# Design review of a nanobody against thioredoxin

The target is thioredoxin from Candidatus Fermentithermobacillaceae bacterium.

Target sequence: MEQLTGATLAIVDFWAPWCGPCKRLAPVFEEVAREATEKYGDRVKFFKVNVDNEGAFAQRHGIMSIPTLIAFAAGKPVDKRPGGTKADLMRWIDKIALDLGLA

Starting nanobody, numbered sequentially along the chain: QVQLVESGGGLVQAGGSLRLSCAASGSLSSIDLYGWYRQAPGKERELVAAISTDGGGTYYADSVKGRFTISRDNAKNTVYLQMNSLKPEDTAVYYCAAIRKGPLFHYWGQGTQVTVSS

Here is the predicted structure of the unmutated complex.
Amino acid sequence: MEQLTGATLAIVDFWAPWCGPCKRLAPVFEEVAREATEKYGDRVKFFKVNVDNEGAFAQRHGIMSIPTLIAFAAGKPVDKRPGGTKADLMRWIDKIALDLGLA
Amino acid sequence: QVQLVESGGGLVQAGGSLRLSCAASGSLSSIDLYGWYRQAPGKERELVAAISTDGGGTYYADSVKGRFTISRDNAKNTVYLQMNSLKPEDTAVYYCAAIRKGPLFHYWGQGTQVTVSS
Repeated sequence: MEQLTGATLAIVDFWAPWCGPCKRLAPVFEEVAREATEKYGDRVKFFKVNVDNEGAFAQRHGIMSIPTLIAFAAGKPVDKRPGGTKADLMRWIDKIALDLGLA
Repeated sequence: QVQLVESGGGLVQAGGSLRLSCAASGSLSSIDLYGWYRQAPGKERELVAAISTDGGGTYYADSVKGRFTISRDNAKNTVYLQMNSLKPEDTAVYYCAAIRKGPLFHYWGQGTQVTVSS
């Protein structure tokens, strides 16, 4: 997770292989990552955390259910949500980016 | 507090079968899912199969579909992994896990070695 400290905004998808809704979110997350990278360049980065392998990290961030997306700015969590459509996630990221002065 | 004890591992020839057992004890009412994971040397632990406690179904990794079957005996609080048509690449330490979904927490067993000789 040291890669989170290198980005202005990091979007992290907490998931597991046994999680059906997580698997349905995965292609949406990849599409959002491509579109947001075109818009914001390397100021926004996207990561996935498999909670089976990174349990301590998930526990530290109080993951109550999966999928959960957490936005990090300067290594600190600034918002979270349970998933959504491509449009929902783009609006969410755009709002956070605006608040951080990236837009 | 949840305790998990795996058994049934061993050495088997390719093409053979083994049945793994995971005896669960403790505060089990909060457990939503049981899983079998495996870890080969130098690799990350990977999910092999999972079964929900509420009848929501099963999951299998693509590499084991059609060969492995996960099941439960609720009366014995035991989870099984039937492994058929074993291959050398199935060689690993197999771990049982019990998973509470909210808040998310994993309980792990100690593991049982499965070795498949060619």

Every structure and binding outcome described here comes from computation rather than from experiment.

1. The first candidate carries Y59F, in CDR2 of the binder, and predicted binding is essentially unchanged. Y59 rests against target P17, and phenylalanine keeps that contact while also reaching target W18. The two side chains differ only by a hydroxyl, so that group appears dispensable here, and the added contact brings no clear benefit. The starting design remains the current lead.

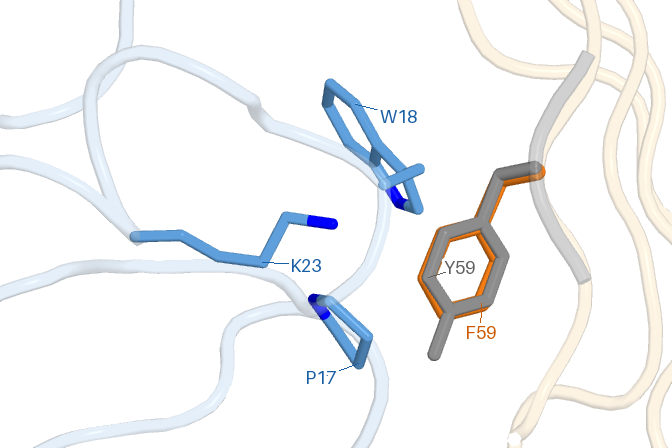
Y59F is shown with target P17, W18 and K23, with the old side chain in gray, the new one in orange and the target's residues in blue. The close-ups each come from a single predicted structure, whose polar contacts are dashed; some don't hold up in repeat predictions, and the text doesn't count them.

2. With H106Y, in CDR3, predicted affinity rises. Histidine lies against target V51 and D52 and forms a hydrogen bond with D52. Tyrosine preserves all of this and adds a hydrogen bond to target W18, plausibly because its longer side chain places a hydroxyl, which can both donate and accept, within reach of both partners. Elsewhere, binder R45 gains a backbone hydrogen bond to target N53, binder L104 loses its main-chain bond with target I63, and binder F105 leaves target Q59. This candidate becomes the current lead, and Y106 is carried forward.

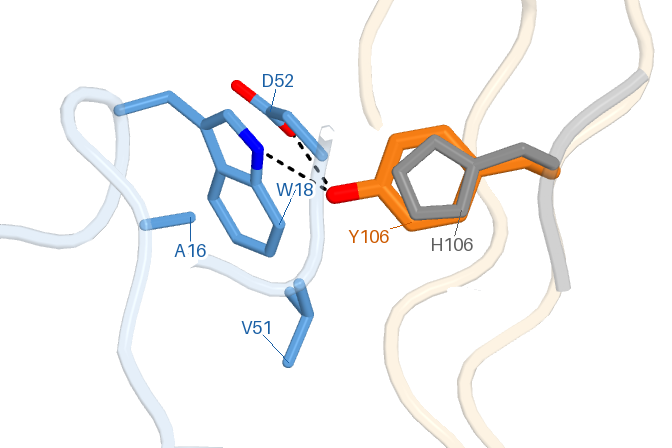
H106Y is shown among target A16, W18, V51 and D52.

3. K101G removes a CDR3 side chain, and the candidate ranks far lower than the current lead. Lysine lies against target W18, probably through its hydrocarbon stem, whereas glycine only grazes target M64. Binder L104 also loses its contact with W18, Y106 its hydrogen bond to W18, and R45 its bond to target N53. In exchange, binder Y59 reaches W18, and binder G102 and L104 form main-chain hydrogen bonds with target M64 and I63, respectively. These gains do not compensate, which suggests that the fit of CDR3 around the tryptophan matters more.

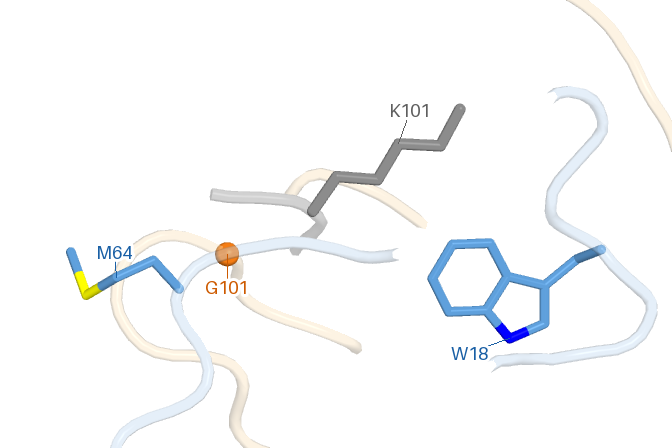
K101G is shown with target W18 and M64.

4. L33I, in CDR1, comes out about level in the prediction. Leucine and isoleucine both sit against target W18. They are hydrophobic isomers that branch at different carbons, so this contact seems to accept a small change of shape when size and chemistry are preserved. The current lead keeps L33.

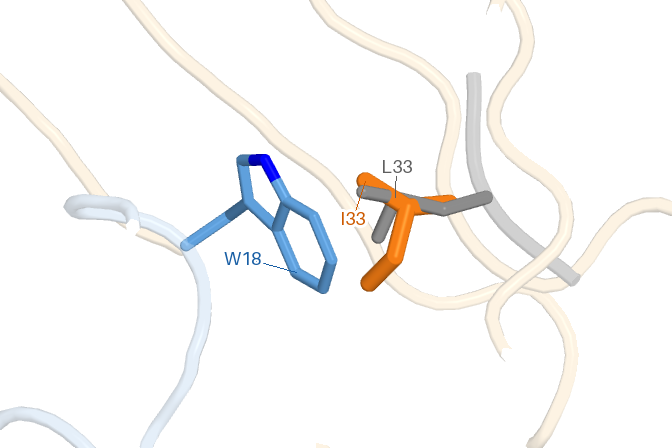
L33I is shown beside target W18.

5. The CDR3 edit I99F is computed to be strongly unfavorable. I99 is another of the binder side chains that meet target W18, and with phenylalanine in its place the complex cannot be modelled reliably. An aromatic ring might seem a natural partner for tryptophan, but it is larger and flatter than isoleucine and may not fit the available space. That remains an inference, since there are no trustworthy new contacts to inspect. I99 stays.

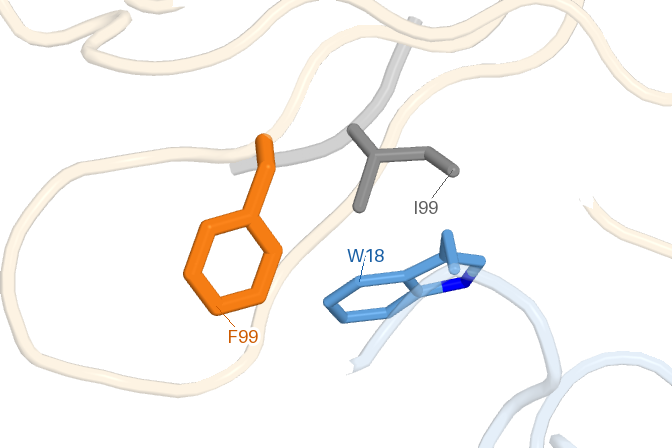
I99F is shown with target W18.

6. Predicted binding is reduced by Y59A, in CDR2. Tyrosine covers target P17, while alanine makes no lasting contact with the target. Aromatic rings often stack well against proline, and a methyl group is probably too short to bridge the gap. Read alongside the neutral Y59F result, this points to the ring as the useful part of Y59, which is retained.

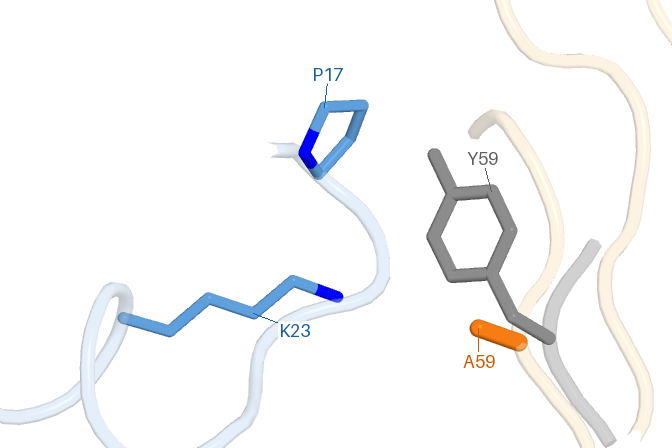
Y59A is shown with target P17 and K23.

7. G102A adds a methyl group in CDR3, and the candidate ranks about the same as the current lead. Glycine makes only glancing contact with target M64, and alanine brushes both M64 and S65. The loop evidently tolerates a side chain here, so the extra backbone freedom of glycine does not seem essential. With no clear gain, the edit is not adopted.

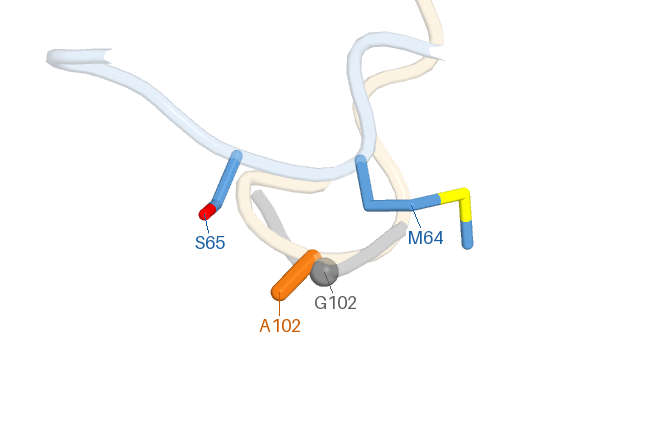
G102A is shown near target M64 and S65.

8. The candidate with P103I, in CDR3, comes out behind in the prediction. Isoleucine sits against target M64 as proline does, and binder L104 even gains contacts with target I63 and I66. The contacts therefore do not explain the decline. One possibility is that the proline ring holds the loop in a useful shape, a service that isoleucine cannot provide. The current lead keeps P103.

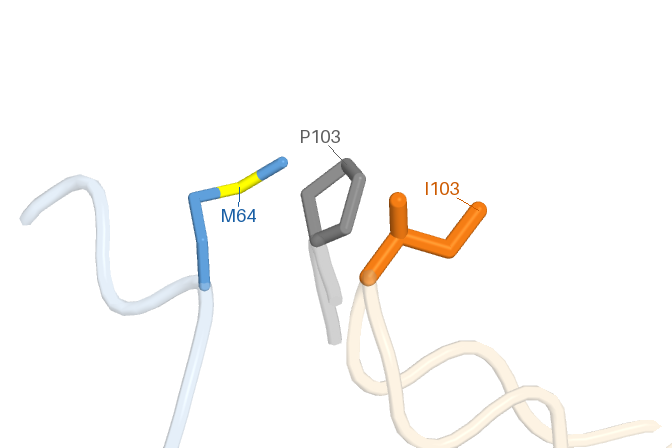
P103I is shown beside target M64.

9. K101R exchanges one positive CDR3 side chain for another, and predicted affinity falls. Both residues lie against target W18, so the contacts offer no clear cause. Arginine ends in a broad, flat group that may sit less comfortably in this version of the loop than the small amine of lysine. K101 remains in place.

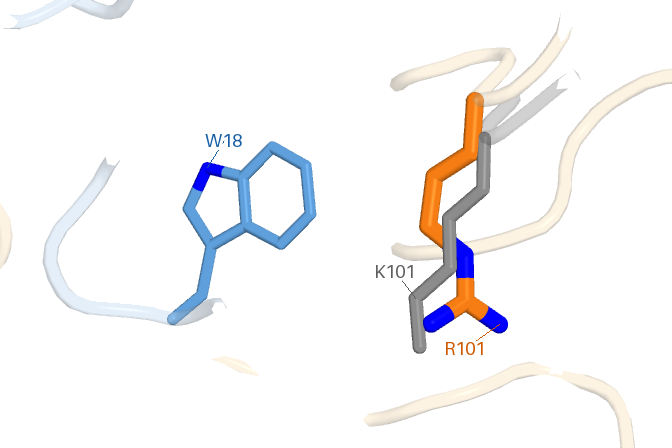
K101R is shown beside target W18.

10. With L33P, in CDR1, the candidate ranks far lower. Leucine contacts target W18, but the proline variant yields no dependable arrangement of the two proteins. Proline has less reach, lacks a backbone amide hydrogen and restricts the main chain. It may therefore both withdraw hydrophobic surface from W18 and distort the end of CDR1, neither of which would be expected of the tolerated isoleucine. The edit is dropped.

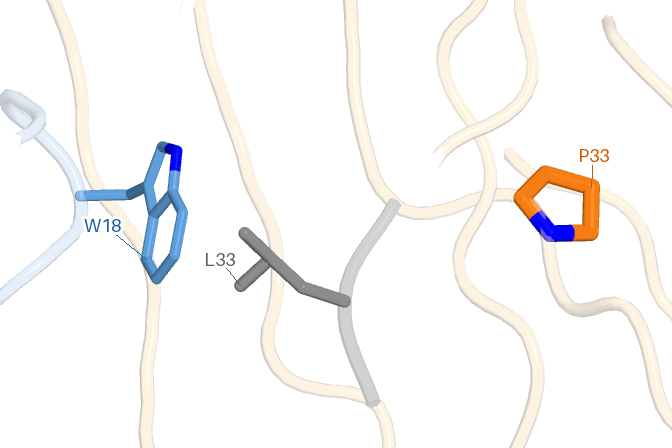
L33P is laid onto the earlier design's pose, with target W18 drawn.

11. S29F, also in CDR1, leaves predicted binding about where it is. Neither the small polar serine nor the large aromatic phenylalanine stays in touch with the target. The position appears to lie outside the interface, where added hydrophobic surface has no partner to cover. S29 is retained.

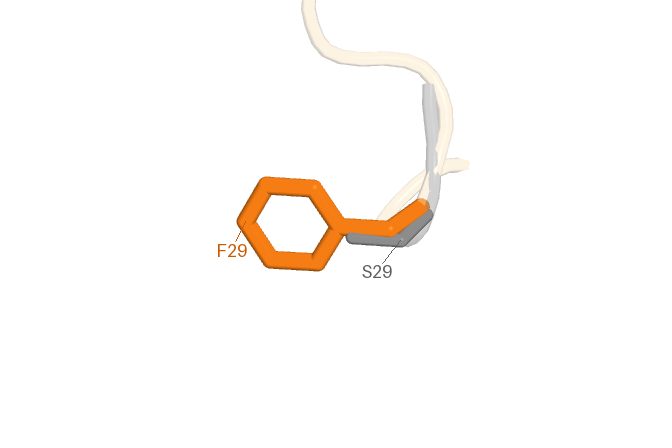
S29F is shown with no target residue close enough to be drawn.

12. Predicted binding is improved by G102L, in CDR3. Glycine skims target M64, and leucine makes light contact with both M64 and S65. Alanine reaches the same residues without benefit, so the contacts alone do not account for the gain. A longer nonpolar side chain may shelter the methionine a little better or bias the loop toward its bound shape. This candidate becomes the current lead, carrying L102 together with Y106.

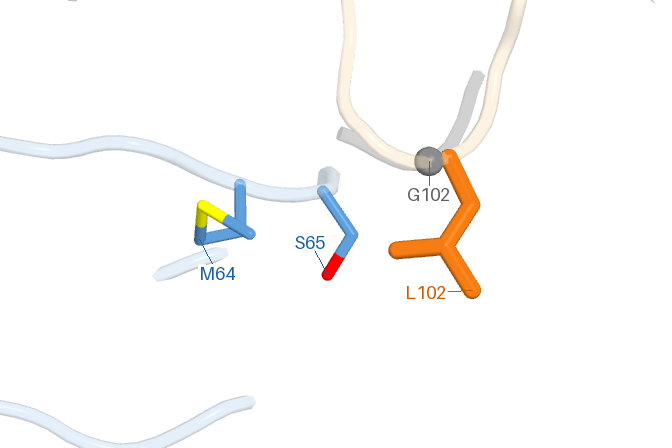
G102L is shown near target M64 and S65.

13. K101R, now made next to L102, is computed to be roughly neutral. As in candidate 9, arginine takes over the contact that lysine makes with target W18. The earlier penalty is not evident here, which suggests that the effect depends on the neighboring binder residue, although the contacts do not show how. Arginine offers no advantage in either setting, and the current lead keeps K101.

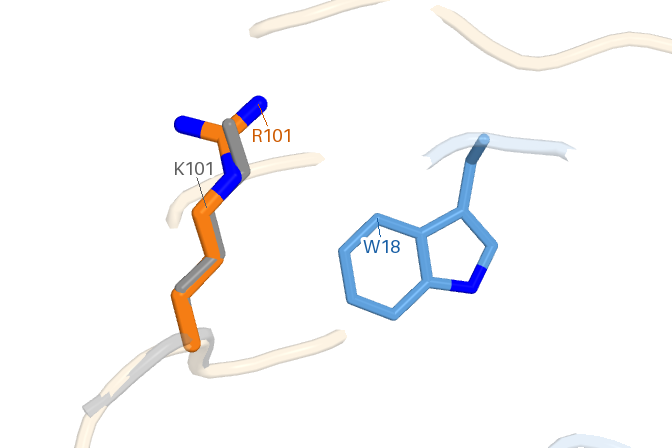
K101R is shown in close-up with target W18.

14. Predicted affinity falls sharply with the CDR3 edit L104H. In the current lead, L104 nestles against target W18 and V51, while its backbone forms a hydrogen bond with the backbone of target M64. The histidine variant cannot be placed on the target with any certainty. A flat, polar ring is probably a poor substitute for leucine between these nonpolar side chains, because burying its nitrogens without suitable partners is costly. L104 stays.

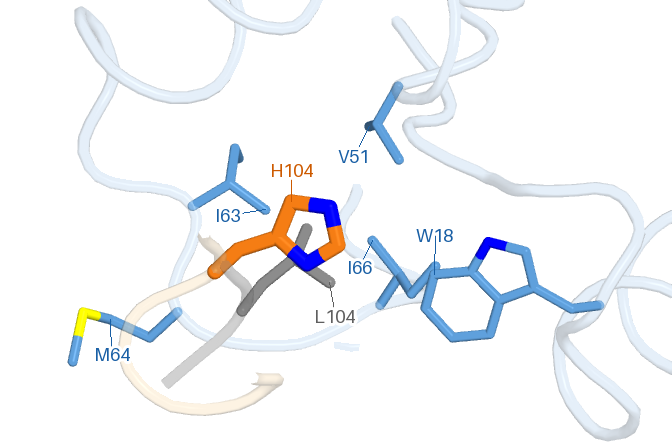
L104H is shown among target W18, V51, I63, M64 and I66.

15. Y106H restores the starting residue at this CDR3 position, and the candidate ranks lower. Histidine still touches target V51 and D52 and keeps the hydrogen bond to D52, but the bond to target W18 disappears. This mirrors candidate 2 and shows that the predicted preference for tyrosine persists with L102 present. It also supports the idea that linking W18 to D52 is what makes tyrosine useful. Y106 is kept.

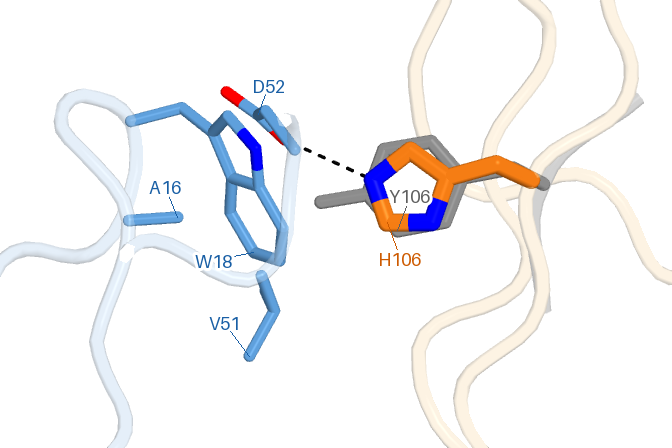
Y106H is shown among target A16, W18, V51 and D52.

16. Y59K, in CDR2, is computed to be unfavorable. Lysine gives up the contact with target P17, leans on W18 instead and brings its positive charge close to target K23. Elsewhere, binder Y37 gains a hydrogen bond to W18, and binder L102 and L104 settle against target S65 and M64, respectively. Losing the ring against P17 probably outweighs these additions, and repulsion between the lysines may add to the cost, although this edit cannot separate the two effects. The current lead retains Y59.

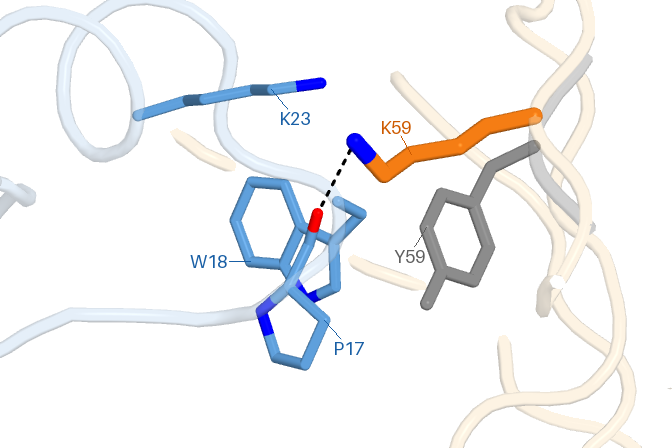
Y59K is shown with target P17, W18 and K23.

17. The CDR3 edit Y106F comes out far behind in the prediction. Phenylalanine lies against target W18, V51 and D52, so the ring remains at the site, but the hydrogen bonds to W18 and D52 are both gone. Because only the hydroxyl is removed, this candidate isolates its importance. The series is consistent with a need for polar partners here: tyrosine bonds to both target residues and ranks highest, histidine bonds only to D52 and ranks lower, and phenylalanine bonds to neither and suffers most. Y106 stays.

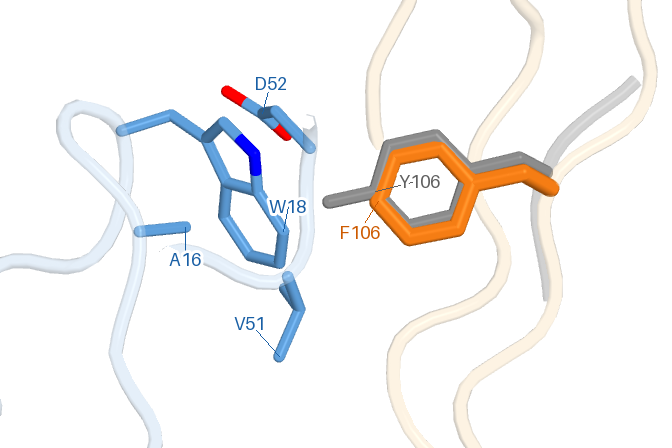
Y106F is shown among target A16, W18, V51 and D52.

18. With L102M, in CDR3, predicted affinity holds about steady. Leucine only brushes target M64 and S65, whereas methionine rests more fully against M64. The closer contact brings no clear reward, which suggests that a sizeable nonpolar side chain matters more here than its exact fit. The current lead keeps L102.

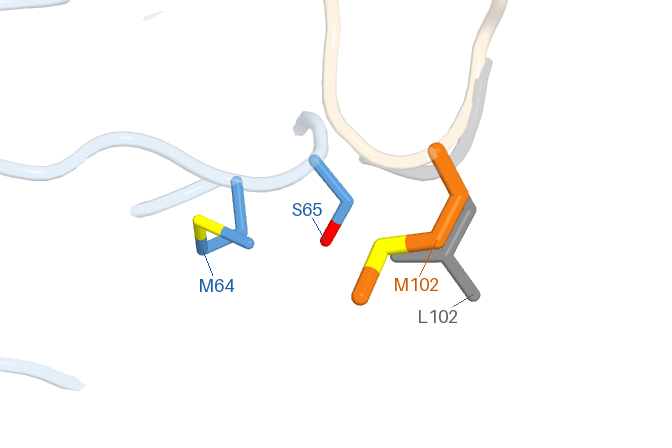
L102M is shown near target M64 and S65.

19. L33E puts an acidic residue in CDR1, and predicted binding is greatly reduced. Leucine offers target W18 a hydrocarbon surface, while the glutamate variant gives no reliable model of the complex. A carboxylate is costly to strip of water, and the tryptophan has no positive charge to repay that cost. Together with the isoleucine and proline results, this suggests a need for a branched hydrophobic residue of about leucine's size. The edit is not kept.

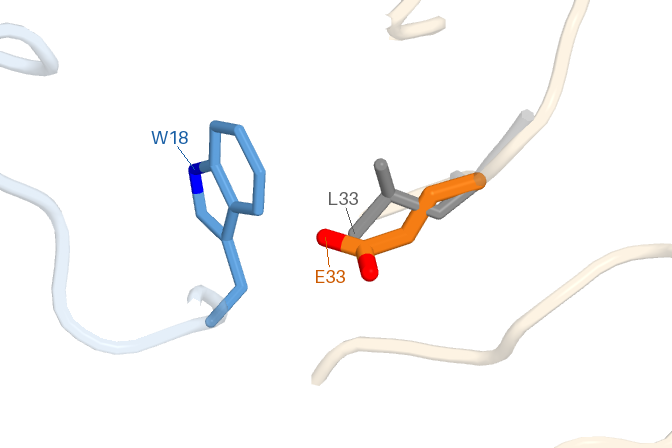
L33E is laid onto the earlier design's pose, with target W18 drawn.

The best design overall is candidate 12, which carries H106Y and G102L. It ranks far higher than the starting nanobody, and its interface is predicted with confidence.

Final sequence: QVQLVESGGGLVQAGGSLRLSCAASGSLSSIDLYGWYRQAPGKERELVAAISTDGGGTYYADSVKGRFTISRDNAKNTVYLQMNSLKPEDTAVYYCAAIRKLPLFYYWGQGTQVTVSS

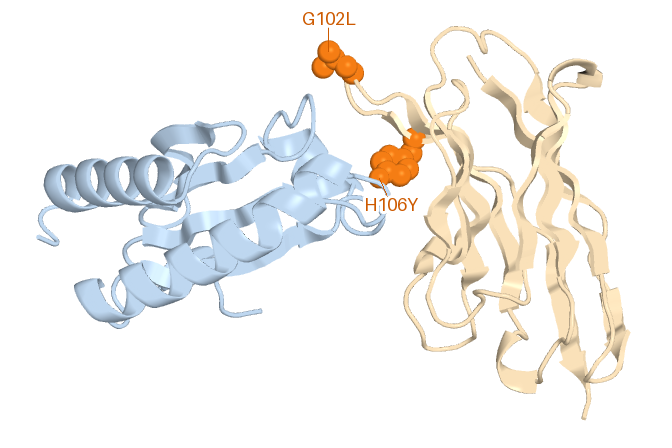
The whole final complex is shown with the target in pale blue, the binder in pale orange and the side chains that differ from the start as orange spheres.

Against this target, the predictions favor a binder that surrounds target W18 with nonpolar surface. Binder L33, L47, I99, K101 and L104 all meet that tryptophan, with L47 also touching target P17 and L104 also touching target V51. The favored choices are leucine or isoleucine at binder position 33, isoleucine at 99, leucine at 104 and lysine at 101, where arginine keeps pace only in the design with L102. Binder position 59 is best served by an aromatic ring against target P17, from either tyrosine or phenylalanine.

The clearest polar preference is for tyrosine at binder position 106, whose hydroxyl links target W18 and D52. In the binder framework, Y37 also forms a hydrogen bond with D52, and R45 bonds with D52 and N53, but these two and L47 are never edited, so their importance is untested. Near target M64, whose backbone pairs with that of binder L104, the predictions favor proline at binder position 103 and leucine or methionine at 102.

The predictions argue most strongly against proline or glutamate at binder position 33, phenylalanine at 99 or 106, glycine at 101 and histidine at 104. They also disfavor alanine or lysine at 59, isoleucine at 103 and histidine at 106. Several lower-ranked candidates gain contacts elsewhere, so new contacts alone are a poor guide. The predicted advantage lies with designs that preserve the hydrophobic fit around target P17, W18 and V51 while supplying hydrogen bonds to both W18 and D52.